User: What surface does this antibody Fv cover on its target, a phage tail tube assembly chaperone from Leuconostoc?

Target: MSVKIMSVKINVAKELGIKKAIEVEPTNKVVRNTWKFQKTQVKMSINQATRGDSEEAIEEMLDSMLATQDETISYVTDTLRLTSAQAKKIDDMTFNETVDLANKISAKILGIETVEATEEEVGLEA

Starting Fv: VH: QVQLVQSGAEVKKPGASVKVSCKAFGYTFTKGFIHWVRQAPGQGLEWVGWILVKVGVTNYAQKFQGRVTMTRDTSISTAYMELSRLRSDDTAVYYCARLASVVHPLDIWGQGTMVTVSS VL: DIQMTQSPSSVSASVGDRVTIACRASESVFIFLNWYQQRPGKAPQLLIYAASTLQSGVPSRFSGSGSGTDFTLTINSLQPEDFATYYCQQNYDPNLTFGGGTKLEIK

Expert: It covers a mostly helical face that mixes hydrophobic and basic side chains, plus neighbouring loops. Every structure and outcome here is a computed prediction, untested by experiment. HC and LC mark the binder's heavy and light chains, each numbered sequentially. Each step is compared with the incumbent, the best design so far.

User: What does LC F30W do in CDR-L1?

Expert: The modelled interaction stays about the same, so the start remains the incumbent. Phenylalanine rests against target K43 and I46, while the larger tryptophan keeps only K43.

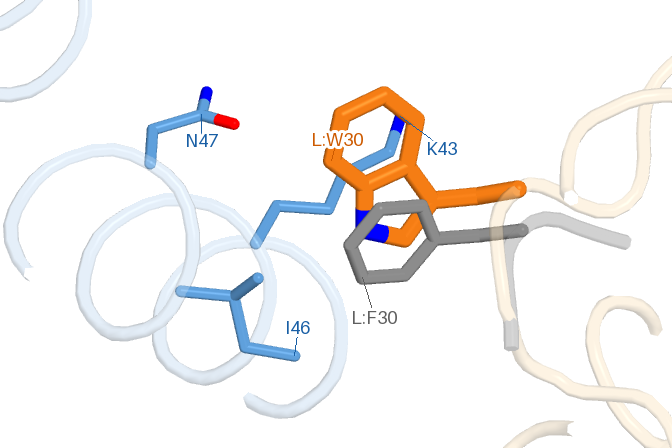
LC F30W beside target K43 and I46, with the old side chain gray, the new one orange and target residues blue. In every panel, a dashed line is a polar contact in that particular model; the text counts only contacts that most of the models share.

User: And LC T53L in CDR-L2?

Expert: Predicted affinity hardly moves, and threonine stays. It hydrogen-bonds to the backbone of target E120 and E121, whereas leucine finds no lasting contact, suggesting that this edge contributes little.

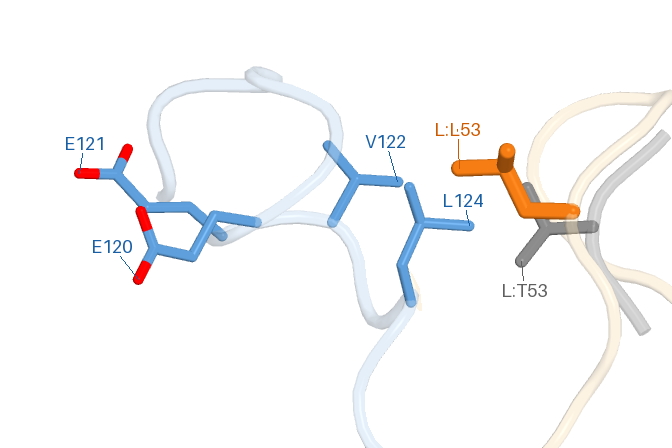
LC T53L near target E120 and E121.

User: What about HC G32L + LC D93Y?

Expert: The pair is expected to reduce affinity and is dropped. HC G32 grazes target L110, G111 and I112, and LC D93 forms a salt bridge with target R32. The variant cannot be placed reliably, so crowding and lost charge pairing are only possible explanations.

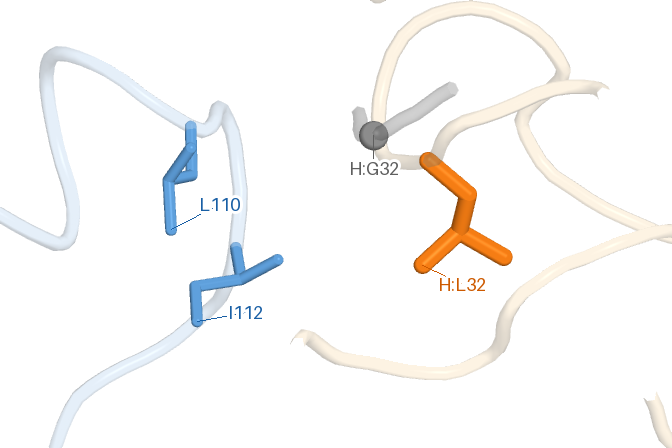
HC G32L near target L110 and I112.

User: How does HC V55R in CDR-H2 fare?

Expert: The modelled interaction gets much stronger, making this the incumbent. Valine touches only target P26. Arginine keeps that contact, reaches target V8 and hydrogen-bonds to the backbone of K108 and I109. Its long side chain probably suits carbonyls exposed at the helix end. Nearby, HC T58 and N59 gain hydrogen bonds to target N28, while LC contacts with target E121 fall away.

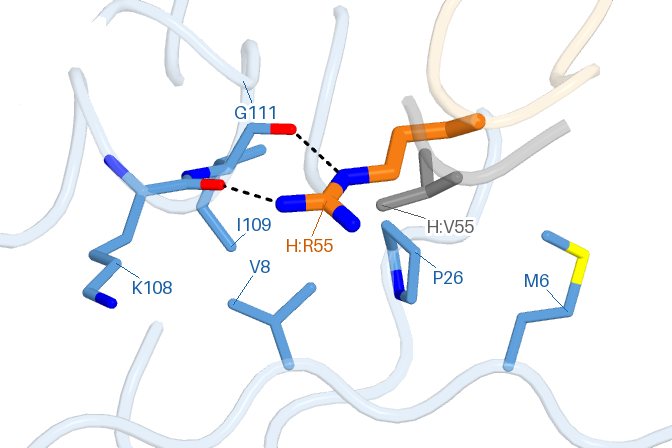
HC V55R among target V8, P26, K108 and I109.

User: What follows from HC V57A + LC I31V?

Expert: Binding is predicted to weaken, so neither substitution is kept. HC A57 retains target V31 but loses P26, and LC V31 only brushes target I46, where isoleucine sat snugly. HC N59 and LC N95 also lose hydrogen bonds. Shorter side chains may loosen the fit, though their effects cannot be separated.

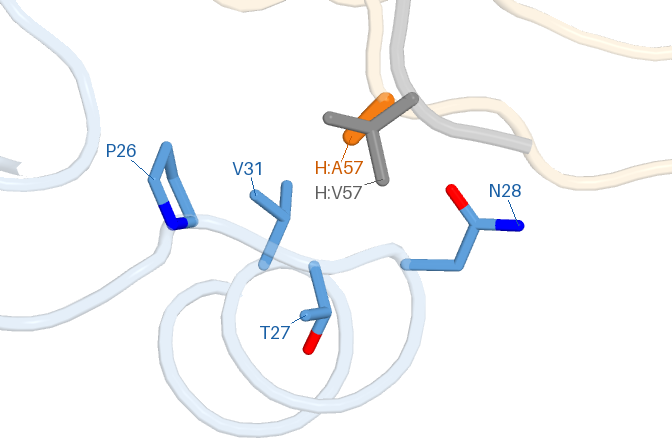
HC V57A beside target P26 and V31.

User: And LC P94G in CDR-L3?

Expert: This is expected to reduce affinity sharply, and proline stays. Its ring nestles against target R32, W35 and K36, while glycine scarcely reaches W35. The substitution probably costs both packing surface and loop rigidity.

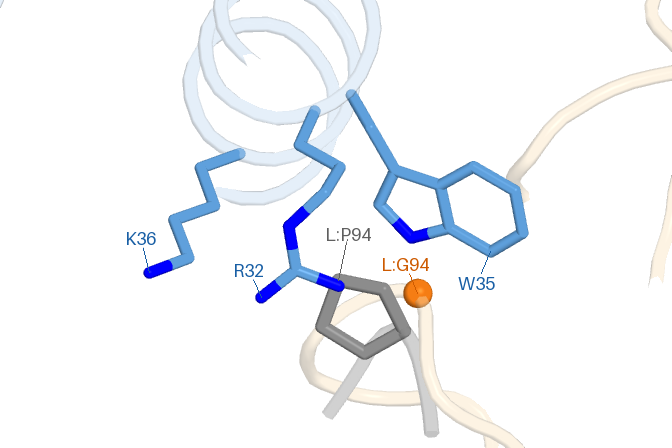
LC P94G against target R32, W35 and K36.

User: What happens with HC V102Q + LC N95Q?

Expert: The modelled interaction gets weaker, and the incumbent holds. In CDR-H3, glutamine gains a hydrogen bond to target Q38 but gives up valine's contact with W35 and backbone bond to K39. LC Q95 loses asparagine's hydrogen bond to target R32, and HC N59 lets go of R32 too. Either substitution could be responsible.

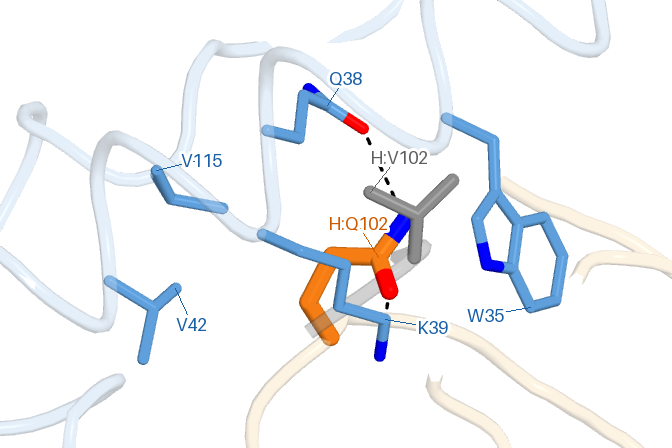
HC V102Q near target W35, Q38 and K39, with the old binder laid onto the new pose.

User: What does HC F33L do in CDR-H1?

Expert: Predicted binding becomes far weaker, so phenylalanine remains. Its ring lies against target V31 and W35. The leucine variant has no dependable pose, so a need for a broad aromatic face here is an inference.

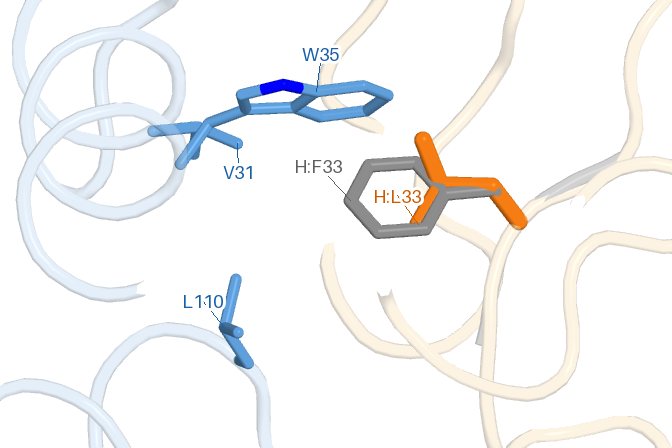
HC F33L near target V31, W35 and L110, with the variant laid onto the earlier design's pose.

User: How about HC W50R + HC L99D?

Expert: Together they are expected to reduce affinity, and both are set aside. HC W50 covers target V31 and W35, but arginine keeps only W35. HC L99 also presses on W35, which aspartate hardly touches. Burying charges at this hydrophobic patch is plausibly costly, although the step isolates neither substitution.

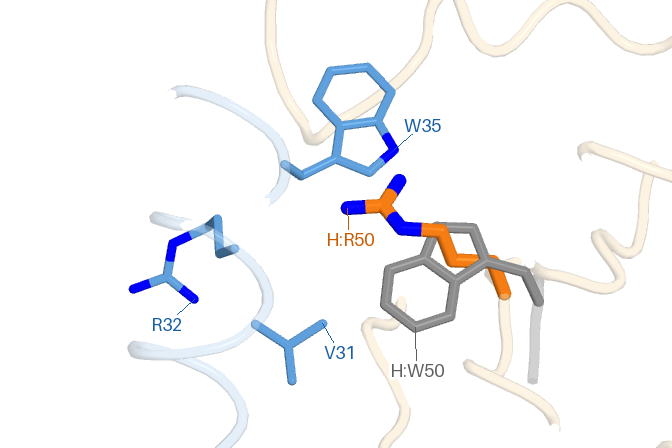
HC W50R beside target V31, R32 and W35.

User: And HC L99M alone, in CDR-H3?

Expert: The modelled interaction gets stronger, and methionine joins the incumbent. Both side chains contact target W35, so the contacts do not explain the gain. Flexible, unbranched methionine may fit the indole ring more closely.

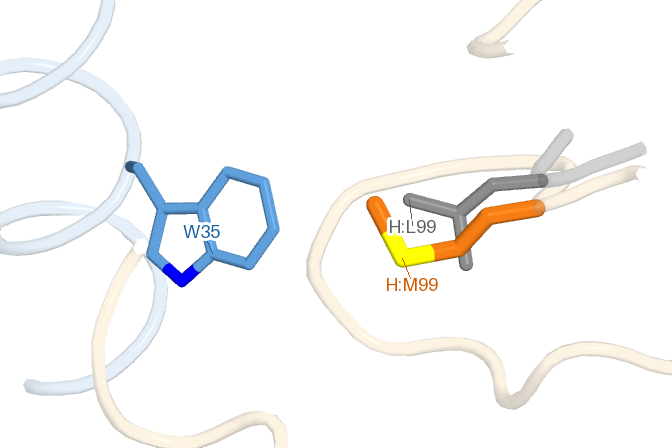
HC L99M next to target W35.

User: What comes of LC N91D + LC N95D in CDR-L3?

Expert: This pair is expected to enhance affinity, and both are carried forward. LC D91 keeps its backbone hydrogen bonds to target W35 and K39 and adds a salt bridge with K39. At LC 95, the hydrogen bond to target R32 becomes a salt bridge. Aspartate is nearly the same shape as asparagine, so it likely complements these basic residues without disturbing the loop. The credit belongs to the pair.

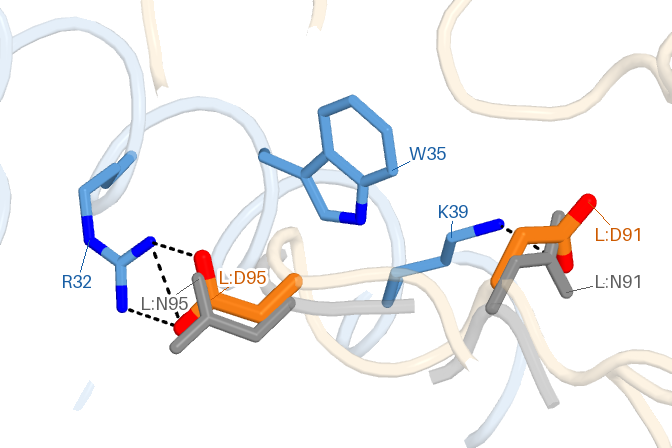
LC N91D + LC N95D with target R32, W35 and K39.

User: What does HC M99L do in this background?

Expert: Restoring leucine makes the modelled interaction weaker, so methionine stays. Either residue again meets target W35, and added packing by HC F33 and V102 does not explain the decline. The preference for methionine holds in both backgrounds.

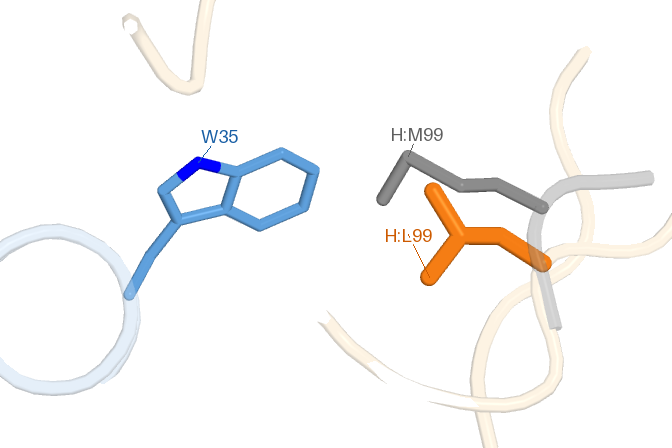
HC M99L next to target W35.

User: How does HC K31Y in CDR-H1 compare?

Expert: Expected affinity is essentially unchanged, and the incumbent stands. Lysine has no consistent partner and tyrosine merely skims target G111, which suggests a peripheral position.

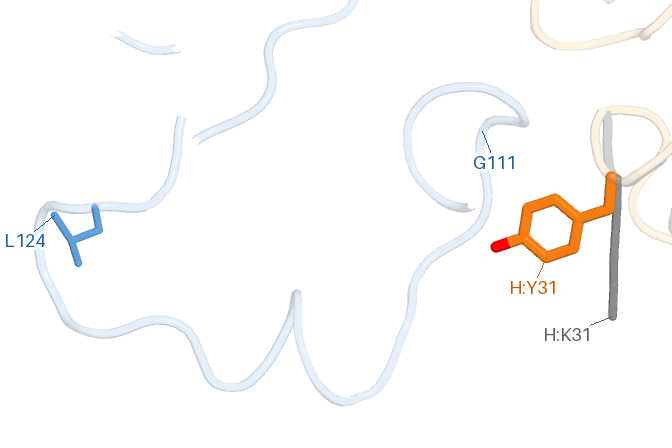
HC K31Y near target G111 and L124.

User: And HC V102P?

Expert: The modelled interaction is about as strong as before, so valine is retained. Proline preserves the contact with target W35 and the backbone bond to K39, trading packing against K39 for Q38 and L110. Either compact nonpolar residue seems to serve.

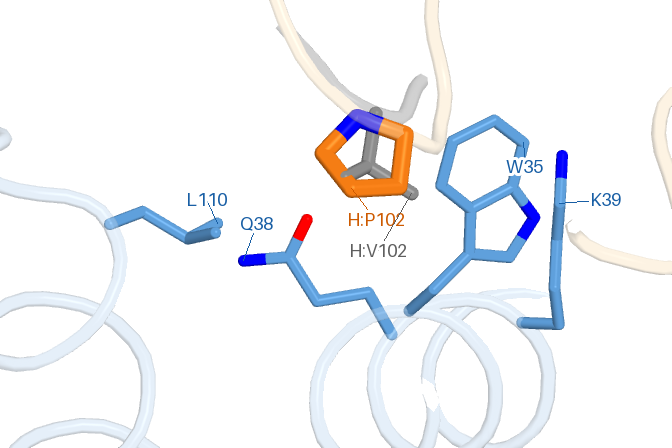
HC V102P among target W35, Q38, K39 and L110.

User: What about HC L52W in CDR-H2?

Expert: It is expected to reduce affinity and is not kept. Tryptophan adds target P26 and I109 to leucine's V31 and L110. However, HC R55 loses target V8 and its bonds to the K108 and I109 backbone, bonding to the M6 backbone instead. The bulky ring apparently displaces a more valuable neighbour.

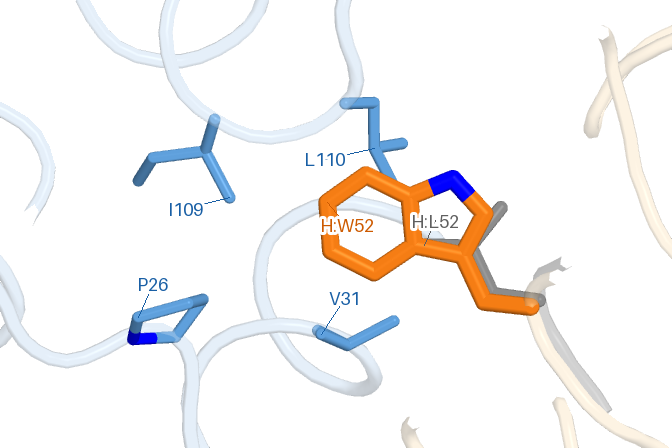
HC L52W among target P26, V31, I109 and L110.

User: Which design ranks highest overall?

Expert: The one carrying HC V55R + HC L99M + LC N91D + LC N95D, whose modelled interaction is much stronger than the start's and whose interface is confidently predicted.

Its sequence: VH: QVQLVQSGAEVKKPGASVKVSCKAFGYTFTKGFIHWVRQAPGQGLEWVGWILVKRGVTNYAQKFQGRVTMTRDTSISTAYMELSRLRSDDTAVYYCARMASVVHPLDIWGQGTMVTVSS VL: DIQMTQSPSSVSASVGDRVTIACRASESVFIFLNWYQQRPGKAPQLLIYAASTLQSGVPSRFSGSGSGTDFTLTINSLQPEDFATYYCQQDYDPDLTFGGGTKLEIK

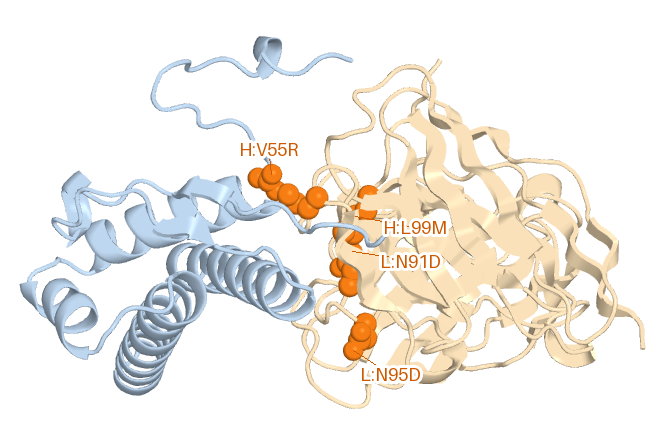
The whole final complex, with the target pale blue, the binder pale orange and side chains that differ from the start as orange spheres.

User: What does this target want from a binder?

Expert: The predictions favor a nonpolar cradle around target V31 and W35, with phenylalanine at HC 33, proline at LC 94 and methionine at HC 99. HC 102 accepts valine or proline, while support for HC W50 and V57 comes only from paired substitutions.

Around that core, they favor arginine at HC 55 to reach the backbone of target K108 and I109, and aspartates together at LC 91 and 95 facing target K39 and R32. LC 30, LC 53 and HC 31 appear tolerant of the changes tried. The predictions argue against trimming the core's side chains, putting charges at HC 50 and 99 together, or adding bulk at HC 52 that pushes the arginine aside.